# Reading a nanobody interface, substitution by substitution

A leucine in a loop of the target lies among several side chains of the starting binder, a nanobody of 115 residues. The target is a DUF4833 domain-containing protein from Weeksellaceae.

Target sequence: MKSIYLLPLILFSIFVQAQKGYPTPPTSTNRLFYIQHNESKNTFVYDAIFSTKEHLDEQNPVNIYRILYEANGEKKTLTAIQKKLAYGLKIKKKEKNVFLLTLVSYPSQQLILKLNAKKHPVVLTTVNGKEMTLNRVFLKKKSGTGGLSVKLDYILFHGTDKNGNSIQEKIIL

Starting nanobody: QLQLVESGGGLVQAGGSMRLSCAASRNVDVIAVGWHRQAPGKQRELVAKILLDEPEYADSVKGRFTISRDNTKNTVYLQMNSLKVEDTAVYYCAAYVAKNRKDYWGQGTQVTVSS

Computed backbone of the complex, before any changes:
């Protein structure tokens, strides 16, 4: 008697499940990426600013704001401390419509703001040798570490590769 | 040296309310300030914090507890509503100051919820 046990295929096409319970900000043509962390649903959103139809604003090419999903979903600007210590950017113009961005809290990760072939603003970055168009950053903060100091287990970068496939890369800290 | 002094604890009936206060000895820029609690025989756990000007809550207290800050009085508050016997613990105020990268702790205040 031949019995073939079909192992149930646990479907790991779980792009939907990697960060379940977290809201997705409304779509926008100027959307670059957003940041979330495991201790709050509040979301930090990064949108491009254009001075003209075809030109990113040379003085301030990125608008950063919060969506307070833990409250009423209201949009708010960053506080001074959030900007200075966590979610703000250092921005260096490289050429017209090309900017080097770095997060003040993680400056070793270089982000390149530019326009794609369709003239849409995108942020490119390389994580673990893999280039992506960045969509989302997720911060996994350690739990049970005592005190109020912030310690991260890892940073998860979500994006698409040059073929348009969804990818994610983790940096363990 | 920053000192934190809690007040407002005591005995309260289940379903009742209580407000804890934490007064800081001086005005300092803090990255985070908040409340932990420890029940007998249990590990100390985070209850609520204000981190980078955003309040965050443990799941067990969401919707019942509210953390707030009055910068003019250098004081942090924990408003506790719909109290349960399981909320019985010593509550500790804490602050994390960026300049010296240290946590500071109060001495604790007992909260006892009777059924």
């Amino acid at each position: 008697m031949k019995s073939i046990y079909l192992l149930p295929l646990i479907l790991f096409s779980i792009f939907v499940q990697a960060q379940k319970g977290y809201p997705t900000p409304p779509t926008s043509t100027n959307r670059l990426f957003y940041i979330q962390h495991n201790e709050s649903k509040n979301t930090f959103v990064y949108d491009a600013i254009f001075s003209t139809k075809e030109h990113l604003d040379e003085q301030n090419p990125v608008n950063i704001y919060r969506i307070l999903y833990e409250a009423n979903g209201e949009k708010k600007t960053l506080t001074a401390i959030q900007k200075k210590l966590a979610y703000g950017l250092k921005i260096k113009k490289k050429e017209k419509n090309v900017f080097l961005l770095t997060l003040v809290s993680y400056p070793s990760q270089q982000l390149i703001l530019k326009l794609n072939a369709k003239k849409h603003p995108v942020v490119l970055t390389t994580v673990n040798g893999k280039e992506m168009t960045l969509n989302r950053v997720f911060l996994k903060k350690k739990s049970g570490t005592g005190g109020l100091s912030v310690k991260l287990d890892y940073i998860l970068f979500h994006g698409t590769d040059k073929n348009g496939n969804s990818i994610q890369e983790k940096i363990i800290l | 040296q920053l000192q934190l002094v809690e007040s407002g604890g005591g005995l309260v009936q289940a379903g009742g309310s209580m407000r804890l206060s934490c007064a800081a000895s001086r005005n300092v820029d803090v990255i985070a300030v908040g409340w932990h609690r420890q029940a007998p025989g249990k590990q100390r756990e985070l209850v609520a914090k204000i981190l980078l000007d955003e309040p965050e809550y443990a799941d067990s207290v969401k919707g019942r507890f509210t953390i707030s800050r009055d910068n003019t009085k250098n004081t942090v508050y924990l408003q506790m509503n719909s109290l349960k016997v399981e909320d019985t613990a010593v509550y500790y105020c804490a602050a994390y100051v960026a300049k010296n990268r240290k946590d500071y702790w109060g001495q604790g205040t007992q909260v006892t919820v009777s059924s």

That leucine is target Leu148, flanked by Gly147 and Ser149. The site also includes target Glu39 and Thr79 in other loops, and a helical stretch from Ile81 to Tyr87. Numbering runs sequentially along each chain rather than by an antibody scheme.

All structures and binding effects here are computed, not measured in a laboratory. Each mutant is made from the best nanobody so far, called the parent.

## 1. p.Glu54Trp

Is p.Glu54Trp in CDR2 expected to enhance affinity or reduce it?

Prediction: It is expected to reduce it. In the parent, Glu54 hydrogen-bonds to target Asn42 and Gln82 and forms a salt bridge with target Arg66. Tryptophan is bulky and uncharged, so it probably suits these polar partners poorly. The mutant cannot be placed reliably on the target, and Glu54 stays.

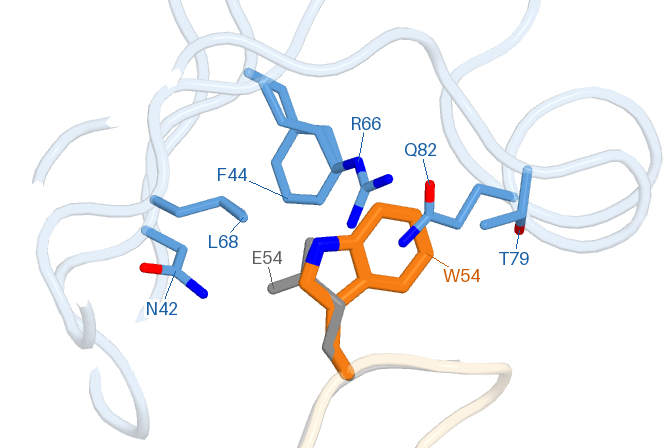
The p.Glu54Trp mutant is laid onto the parent's pose, with the old side chain gray, the new one orange, and target Asn42, Phe44, Arg66, Leu68, Thr79 and Gln82 blue. Each close-up shows one of several predicted models, with close polar atoms joined by dashes; only those that persist from model to model count as bonds in the text.

## 2. p.Val33Tyr

Does p.Val33Tyr in CDR1 favour binding or disfavour it?

Prediction: It disfavours binding in the model. The parent's Val33 only grazes target Leu148, so there is little direct contact to lose. A large tyrosine ring may disturb the neighbouring binder residues that hold the leucine, but the mutant's position is too uncertain to show this. Val33 is retained.

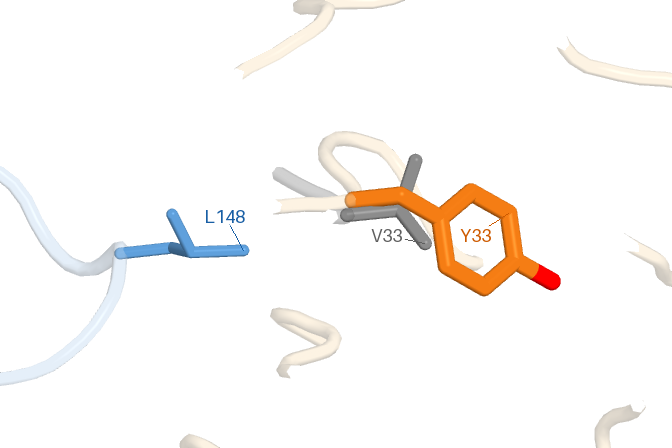
The p.Val33Tyr substitution is shown with target Leu148.

## 3. p.Ala32Val and p.Gly34Asp

How does a mutant with p.Ala32Val and p.Gly34Asp in CDR1 compare with the parent in affinity?

Prediction: Its computed affinity falls short. Binder Ala32 rests against target Leu148, and binder Gly34 lies at the edge of contact with it. These small residues plausibly leave room for the leucine, whereas valine adds bulk and aspartate brings charge near a hydrophobic side chain. No dependable complex emerges, and neither substitution can be blamed alone. Both are dropped.

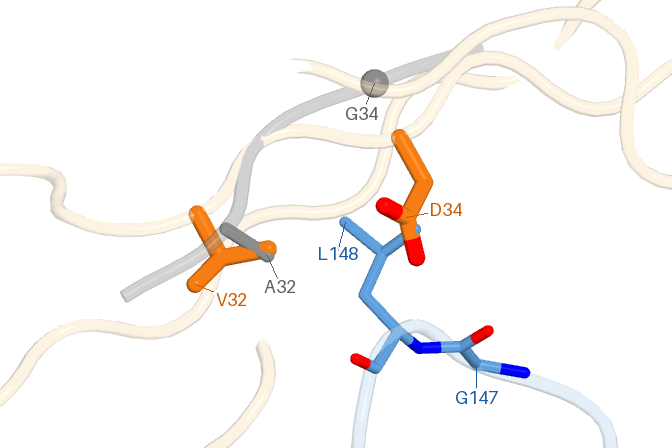
The p.Ala32Val and p.Gly34Asp mutant is laid onto the parent's pose beside target Gly147 and Leu148.

## 4. p.Leu51Asp and p.Leu52Arg

Does a mutant with p.Leu51Asp and p.Leu52Arg in CDR2 retain less affinity than the parent?

Prediction: Yes, it is predicted to retain less. The parent's Leu51 contacts target Val150, while its Leu52 lies against target Ile81 and makes a backbone hydrogen bond to target Gln82. Charged replacements probably match those hydrophobic surfaces badly, although the mutant's binding arrangement is unresolved and the two effects cannot be separated. Both leucines remain.

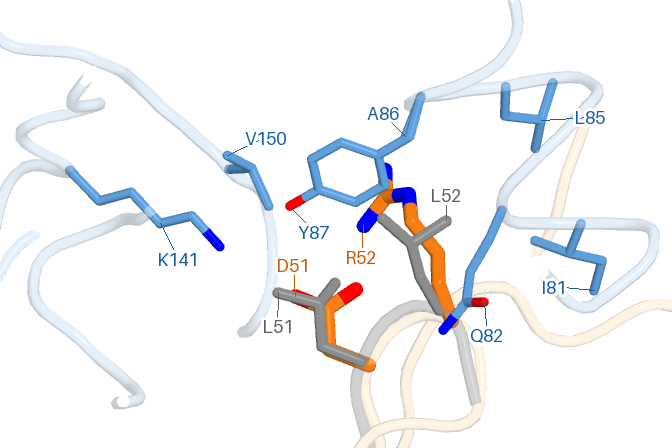
The p.Leu51Asp and p.Leu52Arg mutant is laid onto the parent's pose among target residues including Ile81, Gln82, Lys141 and Val150.

## 5. p.Glu56Phe

If the parent acquires p.Glu56Phe in CDR2, which way does binding move?

Prediction: Upward, according to the model. Binder Glu56 sits against target Glu39, holding two negative charges close together. Phenylalanine keeps the contact without the charge, so relief of repulsion is a likely explanation. This mutant becomes the parent.

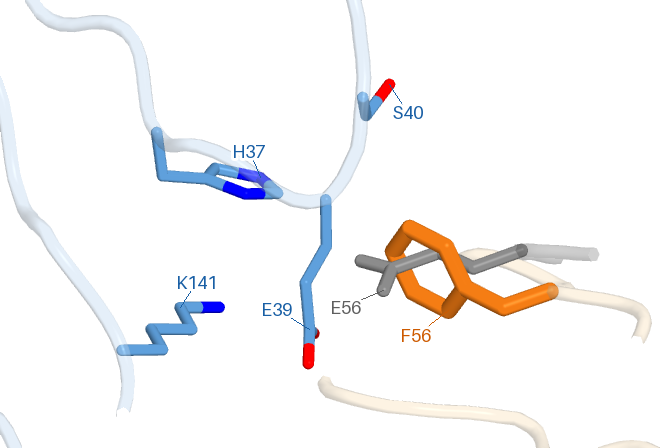
The p.Glu56Phe substitution is shown with target His37, Glu39, Ser40 and Lys141.

## 6. p.Asp53Thr

What is the call on p.Asp53Thr in CDR2: keep, cut or indifferent?

Prediction: Cut; predicted binding worsens greatly. Binder Asp53 hydrogen-bonds to target Thr79 and touches both that residue and target Ile81. Threonine can also form hydrogen bonds, but its branched shape and neutral hydroxyl may not reproduce what the carboxylate does. The mutant has no trustworthy placement, and Asp53 stays.

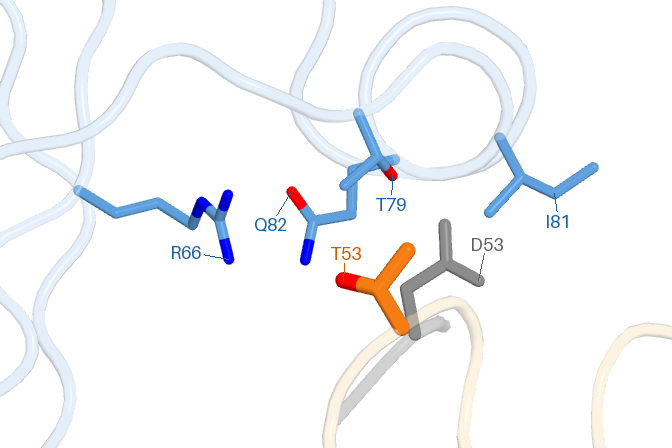
The p.Asp53Thr mutant is laid onto the parent's pose near target Arg66, Thr79, Ile81 and Gln82.

## 7. p.Asp103Tyr

Is p.Asp103Tyr in CDR3 expected to enhance affinity or reduce it?

Prediction: It is expected to reduce it sharply. Binder Asp103 fits against target Gly147 and hydrogen-bonds to the backbone of target Leu148 and Ser149. Tyrosine carries its polar group much farther out, on a ring that probably cannot fit so close to the loop. How the mutant would sit is unclear, and the parent is unchanged.

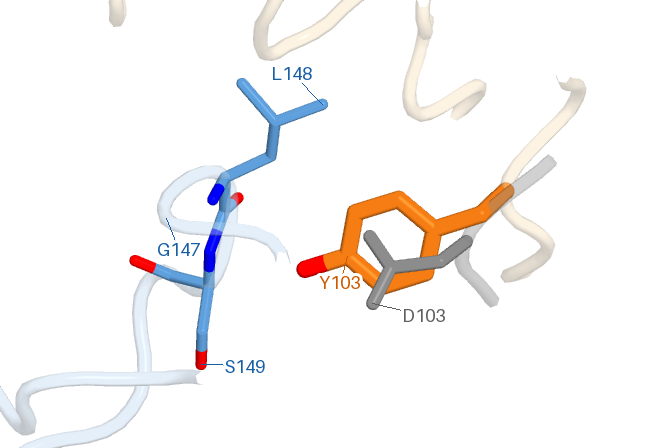
The p.Asp103Tyr substitution is shown with target Gly147, Leu148 and Ser149.

## 8. p.Leu52Trp

Does p.Leu52Trp in CDR2 favour binding or disfavour it?

Prediction: It is computed to disfavour it. In the current parent, Leu52 touches target Ala86 and makes its backbone hydrogen bond to target Gln82. Tryptophan preserves both interactions and also reaches target Ile81, so the contacts do not explain the decline. Touching more of the helix is no guarantee of improvement, and Leu52 is kept.

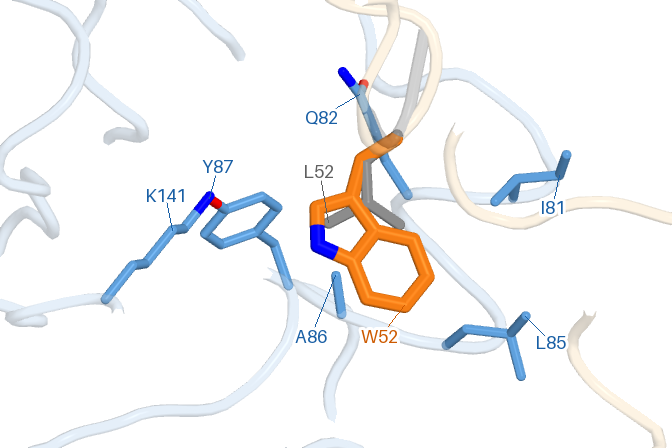
The p.Leu52Trp substitution is shown with target Ile81, Gln82, Leu85, Ala86, Tyr87 and Lys141.

## 9. p.Lys49Asn

How does the CDR2 mutant p.Lys49Asn compare with the parent in affinity?

Prediction: It falls short in modelled affinity. Binder Lys49 forms a salt bridge with target Glu39 and leans on target Leu148. The shorter, neutral asparagine gives up both, instead touching target Gly147 and hydrogen-bonding to its backbone.

Elsewhere, binder Tyr96 loses target Ser149, and binder Asp103 loses its contact with target Gly147 and its hydrogen bond to the Leu148 backbone. Lysine's reach and charge both seem useful, and Lys49 stays.

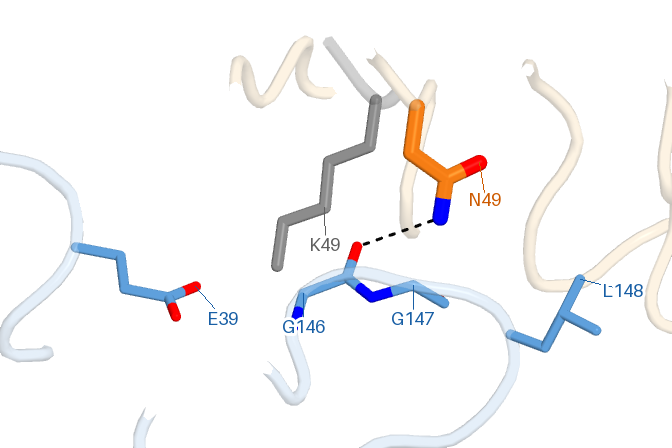
The p.Lys49Asn substitution is shown with target Glu39, Gly146, Gly147 and Leu148.

## 10. p.Asp29Trp and p.Gly34Leu

Does a mutant with p.Asp29Trp and p.Gly34Leu in CDR1 retain less affinity than the parent?

Prediction: Yes, it is expected to retain less. Binder Asp29 has no consistent partner, whereas tryptophan reaches target Ile81 and Leu85. Binder Leu34 makes no lasting contact where glycine just brushes target Leu148, and binder Ala32, His36 and Lys49 all lose their hold on that leucine.

Crowding at position 34 would fit both this result and mutant 3, but neither tests that position alone. Neither substitution is carried forward.

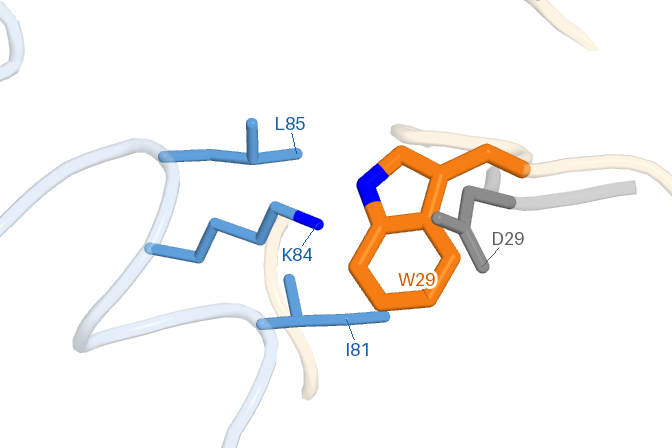
The p.Asp29Trp substitution is shown with target Ile81, Lys84 and Leu85.

## 11. p.Val30Ile

If the parent acquires p.Val30Ile in CDR1, which way does binding move?

Prediction: Computed binding moves upward. Both valine and isoleucine only skim target Ile81, so the local contact offers no explanation. Farther away, binder His36 and Lys49 gain hydrogen bonds to the backbone of target Gly147 and Leu148 respectively, and binder Tyr96 shifts from target Ser149 to Val150.

Meanwhile, binder Asp103 loses its hydrogen bond to target Leu148, and binder Trp105 parts from target Gly147. The benefit may be indirect, through a resettling of the interface. Ile30 joins the parent.

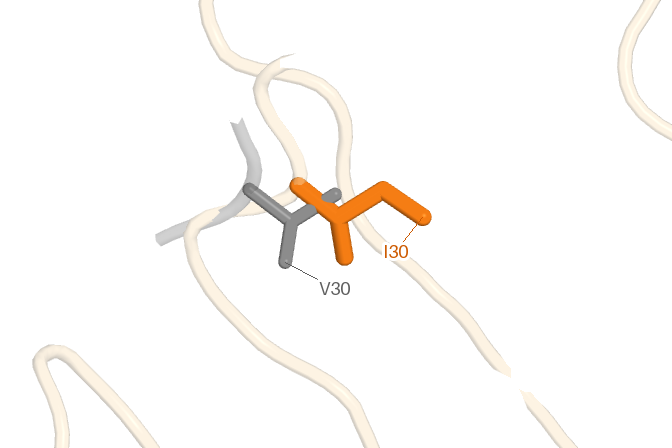
The p.Val30Ile substitution is shown with no target residue near enough to be drawn.

## 12. p.Phe56Lys

What is the call on p.Phe56Lys in CDR2: keep, cut or indifferent?

Prediction: Cut; modelled binding worsens. Lysine touches target Glu39, as phenylalanine does, but no salt bridge appears despite their opposite charges. Binder Lys49 already pairs with that glutamate, so another positive charge may pay the cost of shedding water with little return. Phe56 remains.

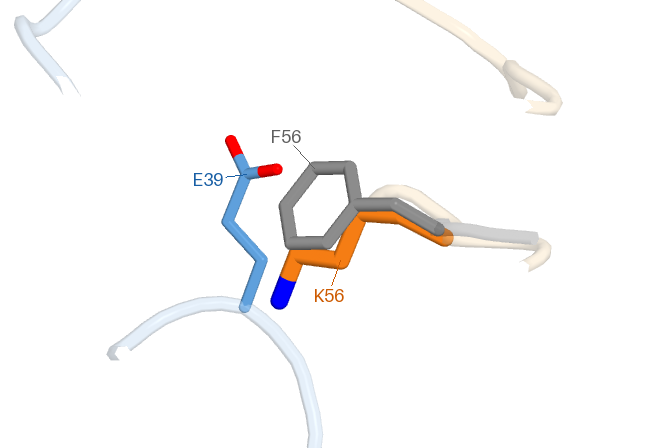
The p.Phe56Lys substitution is shown with target Glu39.

## 13. p.Asp29Glu and p.Tyr96Leu

Are p.Asp29Glu in CDR1 and p.Tyr96Leu in CDR3 together expected to enhance affinity or reduce it?

Prediction: They are expected to enhance it. Binder Glu29, one carbon longer than the unpartnered aspartate, forms a salt bridge with target Lys84. Binder Leu96 meets target Leu148, whereas the tyrosine lies against target Val150.

Binder Ile31 also gains contact with target Leu85, and binder Asp103 and Trp105 recover the interactions lost in mutant 11. The hydrogen bonds gained in that mutant disappear, as does a contact between binder Leu51 and target Lys141. Charge pairing and hydrophobic fit may both contribute, but their shares are unknown. Both substitutions enter the parent.

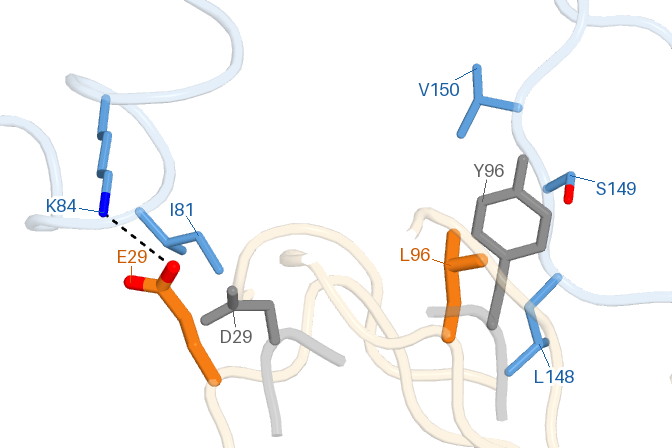
The p.Asp29Glu and p.Tyr96Leu substitutions are shown with target Ile81, Lys84, Leu148, Ser149 and Val150.

## 14. p.Phe56Thr

Does p.Phe56Thr in CDR2 favour binding or disfavour it?

Prediction: Neither, it seems; predicted binding is about the same. Threonine maintains the contact with target Glu39, although binder Ile31 loses touch with target Leu85. Alongside the glutamate and lysine results, this suggests that neutrality matters more here than an aromatic ring. The parent keeps Phe56.

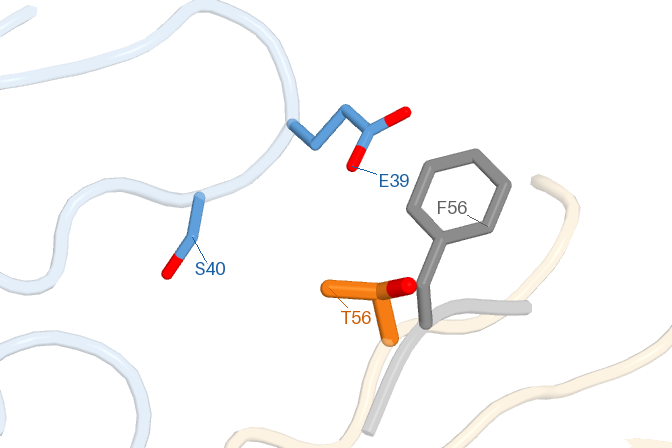
The p.Phe56Thr substitution is shown with target Glu39 and Ser40.

## 15. p.Asp103Asn

How does the CDR3 mutant p.Asp103Asn compare with the parent in affinity?

Prediction: It outperforms the parent in computed affinity. Asparagine preserves aspartate's contact with target Gly147 and its hydrogen bond to the Leu148 backbone, and also nestles against that leucine. Binder Leu96 gains target Ser149, while binder Leu51 moves from target Val150 to Lys141. A neutral amide of similar size may be easier to bury beside a hydrophobic residue than a carboxylate. Asn103 is carried forward.

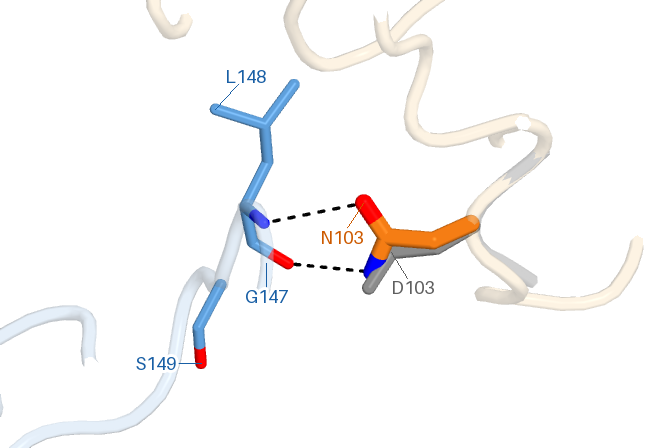
The p.Asp103Asn substitution is shown with target Gly147, Leu148 and Ser149.

## What does this target want from a binder?

The best design overall is mutant 15, which combines p.Asp29Glu, p.Val30Ile, p.Glu56Phe, p.Tyr96Leu and p.Asp103Asn. It is predicted to bind far better than the start, and its interface is modelled with confidence.

Final nanobody: QLQLVESGGGLVQAGGSMRLSCAASRNVEIIAVGWHRQAPGKQRELVAKILLDEPFYADSVKGRFTISRDNTKNTVYLQMNSLKVEDTAVYYCAALVAKNRKNYWGQGTQVTVSS

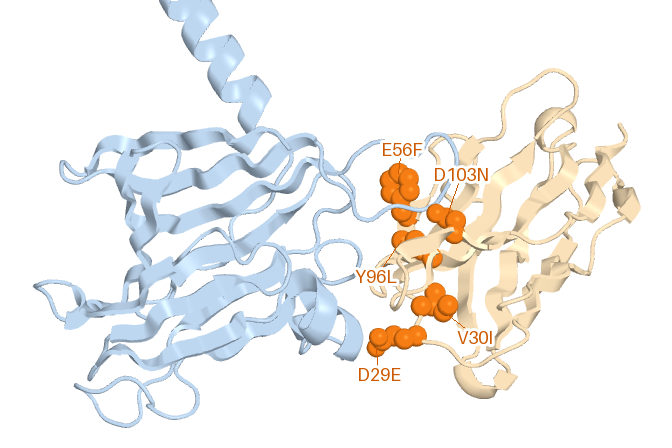
The whole final complex shows the target in pale blue, the binder in pale orange, and side chains that differ from the start as orange spheres.

The predictions favour a binder that cradles target Leu148, here with Ala32, Lys49, Ala94, Leu96, Asn103 and framework His36, while framework Trp105 meets target Gly147. Binder position 103 does best with a compact, neutral side chain that hydrogen-bonds to the loop's backbone.

In CDR2, they favour Lys49 paired with target Glu39, an uncharged residue at 56, leucines at 51 and 52, and Asp53 bonded to target Thr79. Binder Glu54 is preferred to tryptophan, although its partners in the final model are target His37 and Phe44. In CDR1, Ile30 is preferred to valine, and Glu29 opposite target Lys84 is supported only in combination with Leu96.

The predictions weigh most heavily against threonine at binder position 53 and tyrosine at 103. They also discourage large aromatics at 33, 52 and 54, charge at 56, charging 51 and 52 together and, more tentatively, enlarging Gly34.